A binder's chemical problem at this site was to cover an uneven surface of strands, loops and a little helix, where greasy and charged side chains lie close together. Burying the first kind is usually favorable, whereas burying the second is costly unless a polar partner replaces the lost water.

The target was a CENP-V/GFA domain-containing protein from Pseudomonadota: MLTGSCLCTAIQYQIAMSDQIEKMVFCHCQRCRKWSGSAFNSAVQINSEAFTILSGRDKLKKFSVNGVNRFFCSECGSNLYTSRDSMPNIYRLRAGTLNTAIYPQQKIHIYTQSKANWDSVCDGGLQFDENII

The starting design was a helical minibinder of 72 residues: GIEERKRAVVAEVAAHNPKFADLFYQFADEVMEAYNAGDEEGLEEAFNYYSQFFDDPDDNELLMDLWWYLQQ

Computed backbone of the complex, before any changes:
Amino acid sequence: MLTGSCLCTAIQYQIAMSDQIEKMVFCHCQRCRKWSGSAFNSAVQINSEAFTILSGRDKLKKFSVNGVNRFFCSECGSNLYTSRDSMPNIYRLRAGTLNTAIYPQQKIHIYTQSKANWDSVCDGGLQFDENII
Amino acid sequence: GIEERKRAVVAEVAAHNPKFADLFYQFADEVMEAYNAGDEEGLEEAFNYYSQFFDDPDDNELLMDLWWYLQQ
């Protein structure tokens, strides 16, 4: 059982899954950088059926573009997760909002061709350039 | 079972993206085959090969989400 919250703790959630994470994804695309305000987005894929908002659901807001739904806290702005209309049973959780420690076995970097020029990938994880021609 | 859930997700992705439906089915077959065989090189090759057919970053992110989902 994993637990997490936004910065102001108004939204609290739990996830019925193991803390032994098979894969963790770091997305370096510009959309992920803008939404995170950071060099990349750190994500764990979760089954939406395992995800439960324990409190503060009325504070959860959504920003939707092109079938991608970005959920955040309306009080503090913390970005919590995304869903896709084409994959509604899957959420991509912002791992930085977890209060529970997790132990990823594999770290995967995607869109490294778009990475912030001031940051370096040093963790030995698998990297995909995502060359779109 | 998990295989049935995987196929249902692939079908939903294809239904939302009819222009690319055949590519998503082909991709899924290759990823699932490679995953079931423990073929890590095959997993990477499948993503690299199929990502070249999607010029919209949103479609490439969907392909990556599916690639990730199928590896369980």

Every structure and outcome here was computed, and none was measured. Each variant was made from the best design so far, the reference, and compared with it. The first reference was the starting design, which could not be placed reliably on the target.

## Variant 1: positions 58 and 71

Asp58→Gln changed the binder's fourth helix and Gln71→Tyr its tail, where neither original residue had a dependable contact. Together they produced predicted binding about equivalent to the reference's. The pose remained uncertain, and neither was kept.

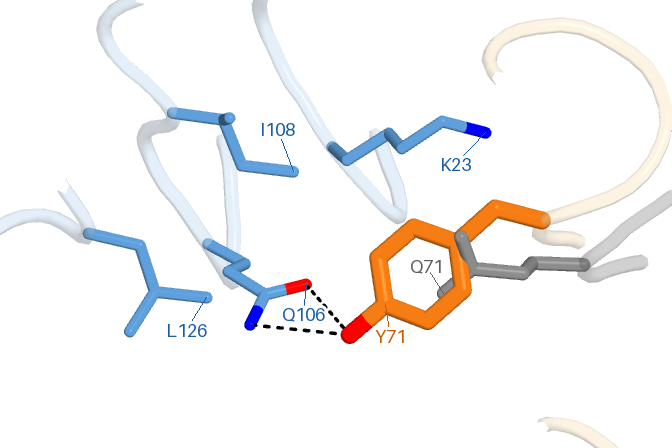
Gln71→Tyr with target Lys23, Gln106, Ile108 and Leu126, showing the old side chain in gray, the new in orange and target residues in blue. Here and below, any dashes link polar atoms that lie close in one sampled model; the text goes by what most predictions agree on, which may be fewer bonds.

## Variant 2: position 58

Asp58→Asn removed the same charge while preserving the side chain's size. With it in place, the binder roughly matched the reference in the prediction. No reliable pose emerged to show a role for the charge, and Asp58 stayed.

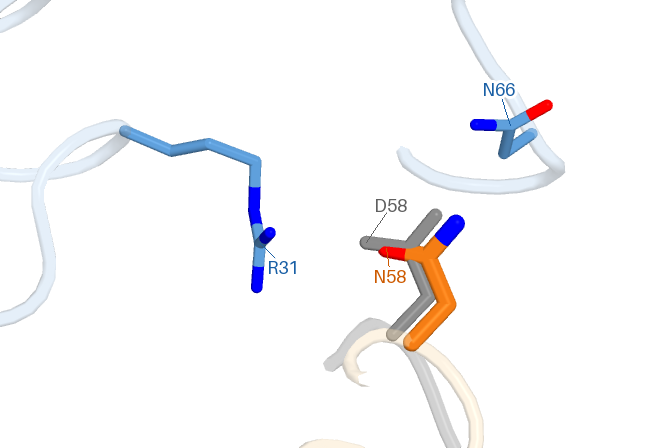
Asp58→Asn with target Arg31 and Asn66.

## Variant 3: position 66

Leu66→Gly stripped a side chain, with no established partner, from the fourth helix. Predicted binding was worse than the reference's. There were no trustworthy contacts to explain this, but glycine's flexibility may have destabilized the helix.

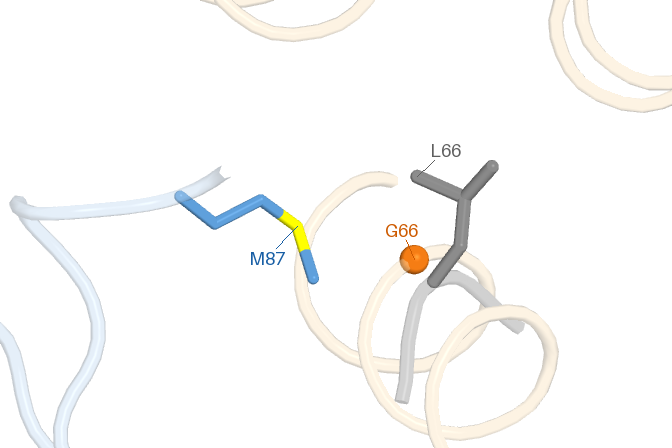
Leu66→Gly with target Met87.

## Variant 4: positions 51 and 62

Ser51→Asn in the third helix came with Leu62→Lys in the fourth, both at positions of unknown contact. The pair seemed to diminish predicted affinity. Trading a hydrophobic residue for a charged one might have been costly, but the pose stayed unresolved and the two effects were inseparable.

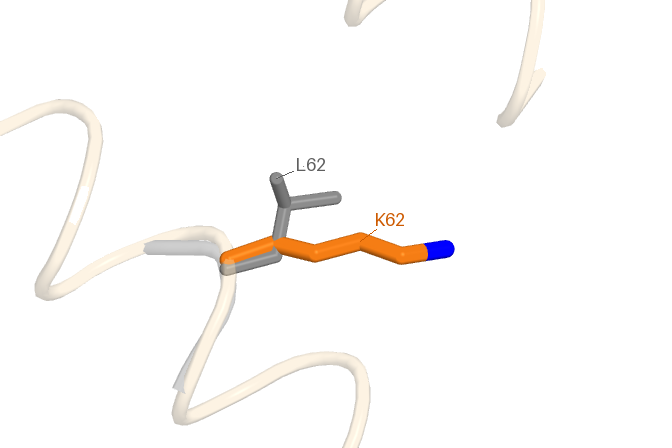
Leu62→Lys, with the old binder overlaid on the new pose and no target residue close enough to draw.

## Variant 5: positions 5 and 12

Arg5→Asn and Glu12→Ala removed two charges from the first helix, neither with an assignable target partner. They were expected to weaken the complex. The model again gave no settled placement, leaving the cause open.

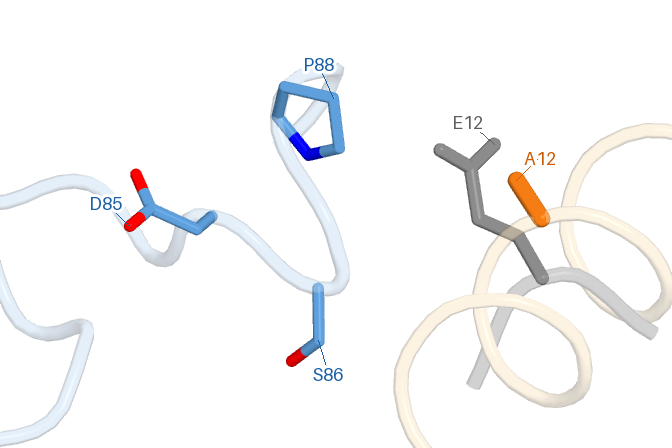
Glu12→Ala with target Asp85, Ser86 and Pro88.

## Variant 6: position 5

Arg5→Leu replaced that arginine alone, this time with a hydrophobic residue. It produced looser predicted binding than the reference, still without a credible pose. Since both variants lacking Arg5 had fallen back, it may have helped the binder's own structure, and it was retained.

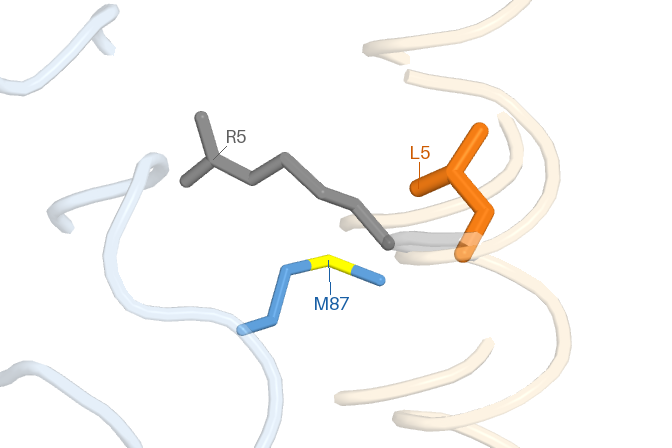
Arg5→Leu with target Met87, the old binder overlaid on the new pose.

## Variant 7: positions 12 and 64

Glu12→Tyr and Met64→Phe put aromatic rings in the first and fourth helices, where the old residues had no reliable contacts. With both in place, the modelled binder outperformed the reference and took a defined pose. Tyr12 lay against the target's loop residues Ser86 and Pro88, while Phe64 rested on its strand residues Val25, Gln45 and Ile108.

Broad, rigid rings plausibly anchored the binder at separate patches, although neither could be credited alone. This variant became the reference.

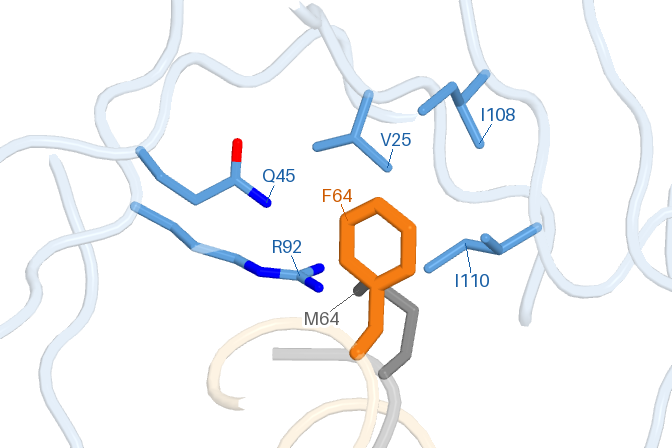
Met64→Phe with target Val25, Gln45, Arg92, Ile108 and Ile110.

## Variant 8: positions 48 and 56

Asn48→Ile changed a third-helix residue that leaned on the target's Phe128, and Asp56→Ala removed a loop carboxylate paired with the target's Arg31. Predicted binding was far worse than the reference's, and the defined pose disappeared. Either the missing salt bridge or a poorly fitting branched side chain could have contributed.

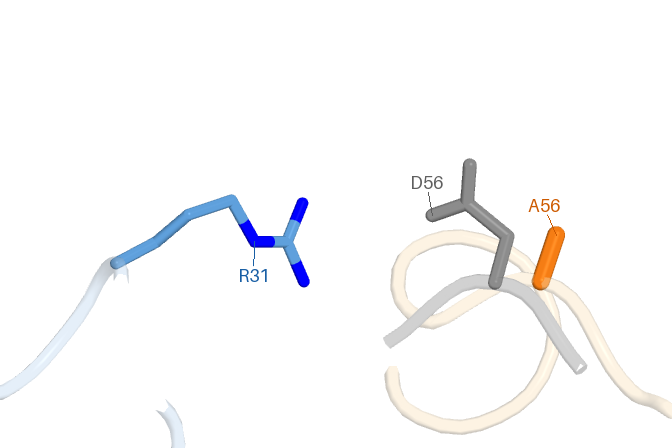
Asp56→Ala with target Arg31.

## Variant 9: positions 64 and 66

Phe64→Val shortened the residue covering the target's Val25, Gln45 and Ile108, while Leu66→Ala trimmed one touching its Met87. The pair seemed to diminish predicted affinity sharply, leaving no dependable pose. The smaller side chains probably could not reach these surfaces, though their separate costs were unknown.

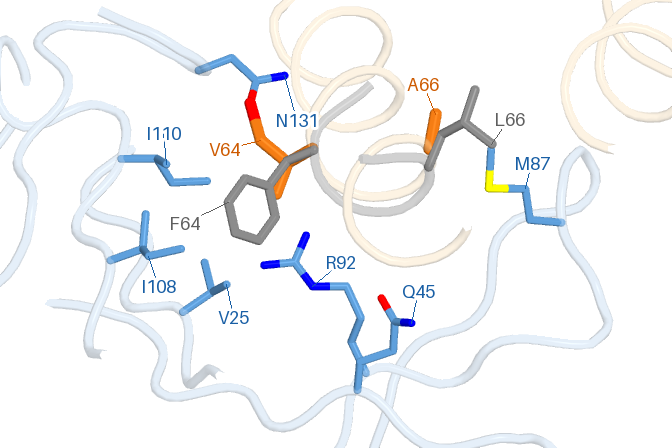
Phe64→Val and Leu66→Ala with target residues including Val25, Gln45, Met87 and Ile108.

## Variant 10: position 47

Phe47→Asn replaced a third-helix ring that sat against the target's Phe128. It was expected to weaken the complex greatly, and the binder lost its placement. This single substitution implicated Phe47 directly, presumably because a small polar amide could not reproduce the packing between rings.

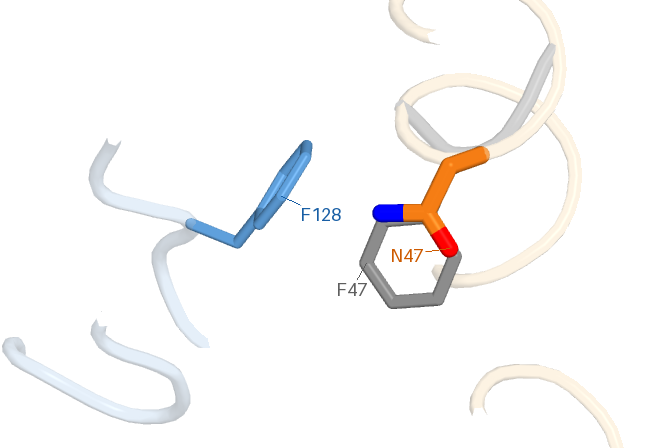
Phe47→Asn with target Phe128, the variant overlaid on the earlier pose.

## Variant 11: positions 47 and 69

Phe47→Ile changed the same partner of the target's Phe128, and Tyr69→Arg altered a fourth-helix residue lying on its Met87 and Ile90. They produced much looser predicted binding, with no reliable pose. Isoleucine may have lacked the ring's shape, or arginine may have brought charge onto a greasy patch.

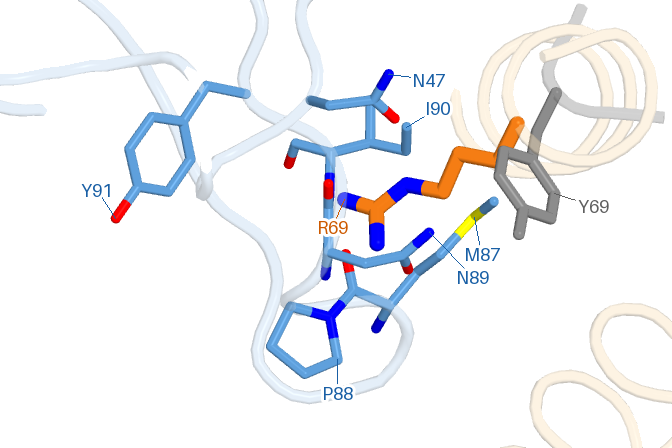
Tyr69→Arg with target residues including Met87, Pro88 and Ile90, the variant overlaid on the earlier pose.

## Variant 12: positions 47 and 55

Phe47→His offered the target's Phe128 a different ring, while Asp55→Ser changed a loop residue that only grazed its Asn131. With these in place, the modelled binder fell far short of the reference and had no settled pose. The smaller, more polar histidine was the likelier cause, but it was not tested alone.

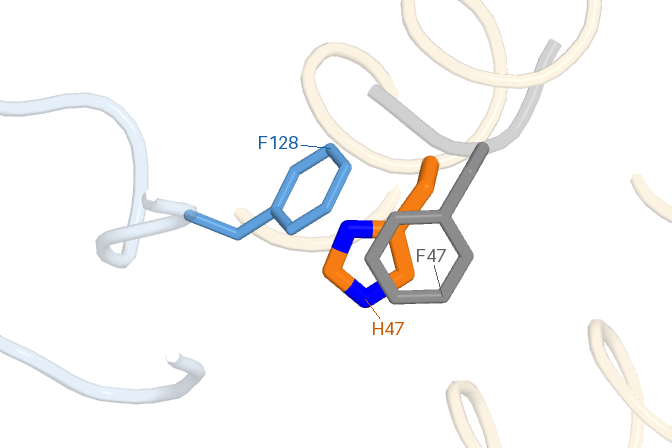
Phe47→His with target Phe128.

## Variant 13: position 60

Asn60→Glu lengthened and charged a fourth-helix residue that rested on the target's Tyr111. Predicted binding was about on par with the reference's. Glu60 just brushed the target's Tyr111 and Glu130, suggesting some tolerance at this position, and Asn60 stayed.

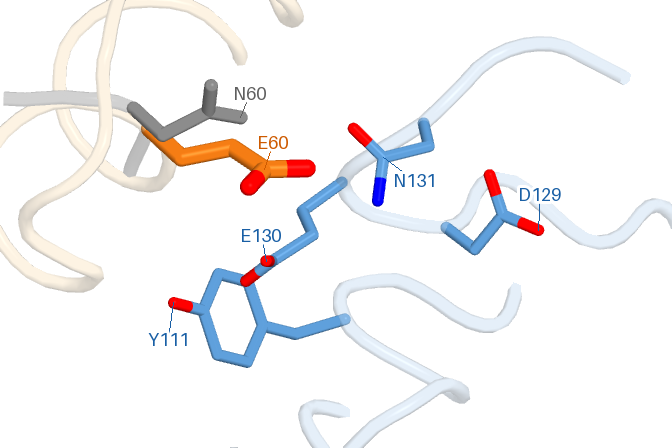
Asn60→Glu with target Tyr111, Asp129, Glu130 and Asn131.

## Variant 14: position 68

Trp68→Leu reduced a bulky fourth-helix residue that contacted the target's Gln45, Ile46 and Ile90. It seemed to enhance predicted affinity greatly. Leu68 retained contact with the target's Gln45 and now met its Lys23.

Changes spread along the interface. The binder's Glu61 gained a salt bridge to the target's Arg31 and a backbone hydrogen bond with its Tyr111, and the binder's Asn60 reached the target's Ile132. Meanwhile the binder's Asp56 lost its salt bridge to Arg31, and its Pro57 and Asp65 lost packing against the target's Tyr111 and Arg92, respectively. The smaller side chain apparently let the helix settle differently. This variant became the reference.

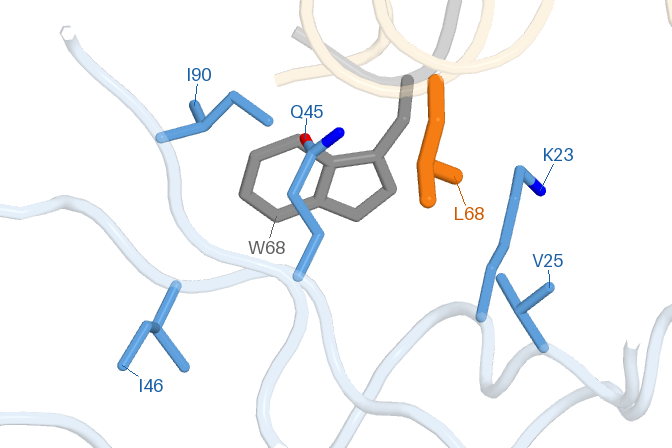
Trp68→Leu with target Lys23, Val25, Gln45, Ile46 and Ile90.

## Variant 15: position 13

Val13→Tyr enlarged a first-helix residue in contact with the target's Met87. It was expected to weaken the complex severely, and no reliable pose survived. A space suited to valine probably had no room for the ring.

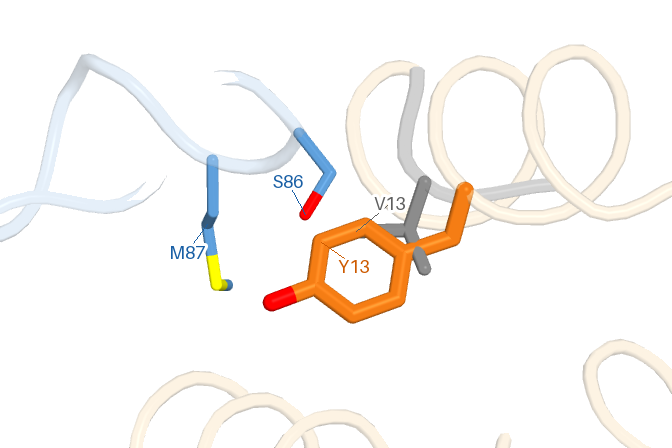
Val13→Tyr with target Ser86 and Met87.

## Variant 16: positions 47 and 61

Phe47→Arg replaced the ring against the target's Phe128. Glu61→Lys reversed the charge of a residue that formed salt bridges with the target's Arg31, Arg84 and Arg92 and also engaged its Tyr111. The pair produced far looser predicted binding and an unresolved pose. Lysine among arginines should be repelled, but losing Phe47 had already been damaging alone, so the cost of the reversal could not be isolated.

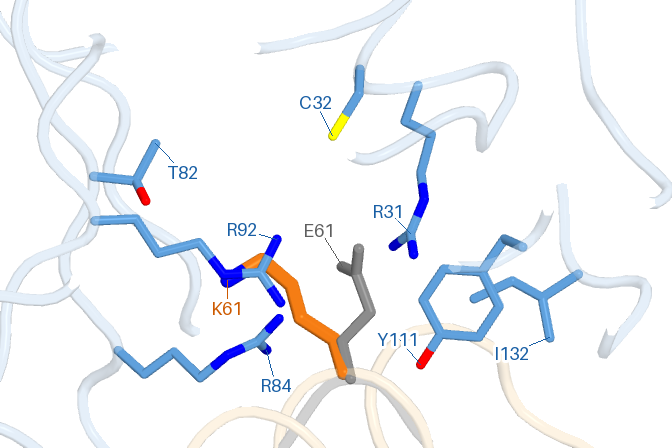
Glu61→Lys with target residues including Arg31, Arg84, Arg92 and Tyr111, the variant overlaid on the earlier pose.

## Variant 17: position 48

Asn48→Arg lengthened the polar residue beside the target's Phe128. With it in place, the binder was predicted to outperform the reference. Arg48 still lay against that ring and added a hydrogen bond to the backbone of the target's Gln127. Its long aliphatic stem and polar tip likely served both purposes, which the isoleucine tried earlier could not have done. This variant became the reference.

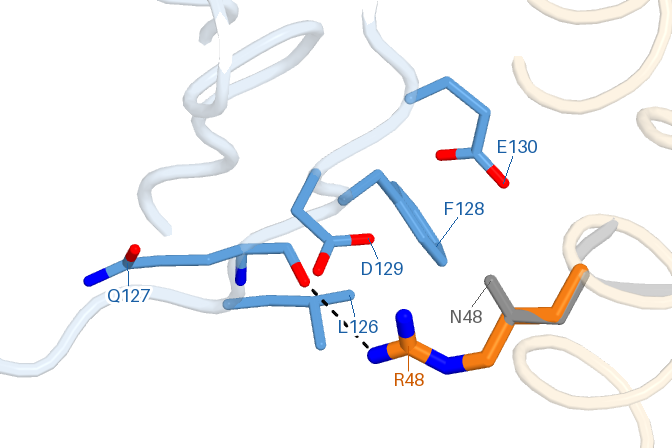
Asn48→Arg with target Leu126, Gln127, Phe128, Asp129 and Glu130.

## Variant 18: positions 16 and 44

His16→Phe changed a first-helix residue touching the target's Ser86, and Glu44→Ile changed a third-helix residue touching its Leu126. Predicted binding was far worse than the reference's, with no dependable pose. Both substitutions added hydrophobicity, but the contacts did not reveal which was harmful or why.

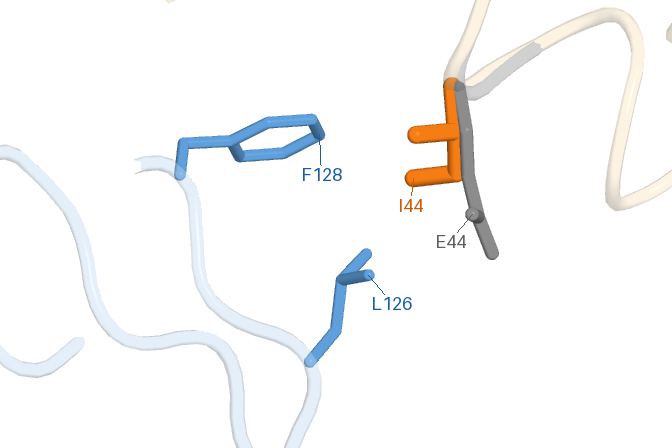
Glu44→Ile with target Leu126 and Phe128, the variant overlaid on the earlier pose.

## What the target wanted

Variant 17 was the best overall, carrying Glu12→Tyr, Met64→Phe, Trp68→Leu and Asn48→Arg. It was predicted to bind far better than the starting design, with a confidently modelled interface.

Its sequence was: GIEERKRAVVAYVAAHNPKFADLFYQFADEVMEAYNAGDEEGLEEAFRYYSQFFDDPDDNELLFDLWLYLQQ

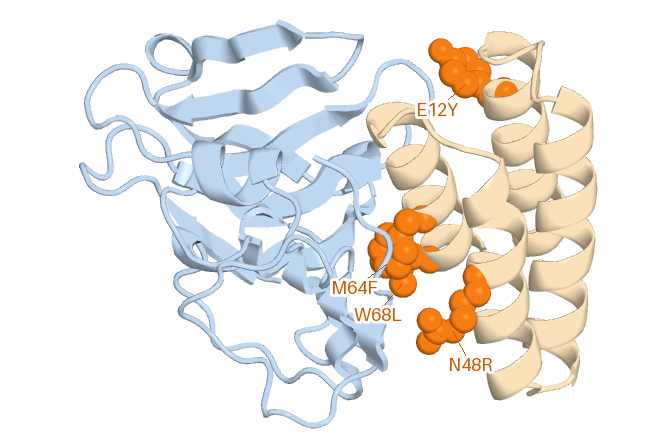
The final complex, with the target pale blue, the binder pale orange and side chains that differ from the start as orange spheres.

The predictions favored a fourth helix combining hydrophobic packing with acidic residues. The binder's Phe64 covered the target's Val25, Ile108, Ile110 and Phe128, with Trp67 alongside, and its Leu62, Leu66 and Tyr69 gathered on the target's Met87. Among the acids, Asp58 paired with the target's Arg31, Glu61 with Arg31 and Arg84, and Asp65 with Arg84 and Arg92, although their individual worth in this pose was never isolated.

On the flanks, the models favored Phe47 and a long, hydrogen-bonding Arg48 against the target's Phe128, and Tyr12 beside a compact Val13 against its Ser86–Pro88 loop. The clearest things to avoid were a small polar residue at binder position 47, tyrosine at 13 and tryptophan in place of leucine at 68. Paired substitutions also cautioned against shrinking positions 64 and 66, putting positive charge at 61 or 69, and making 16 and 44 hydrophobic.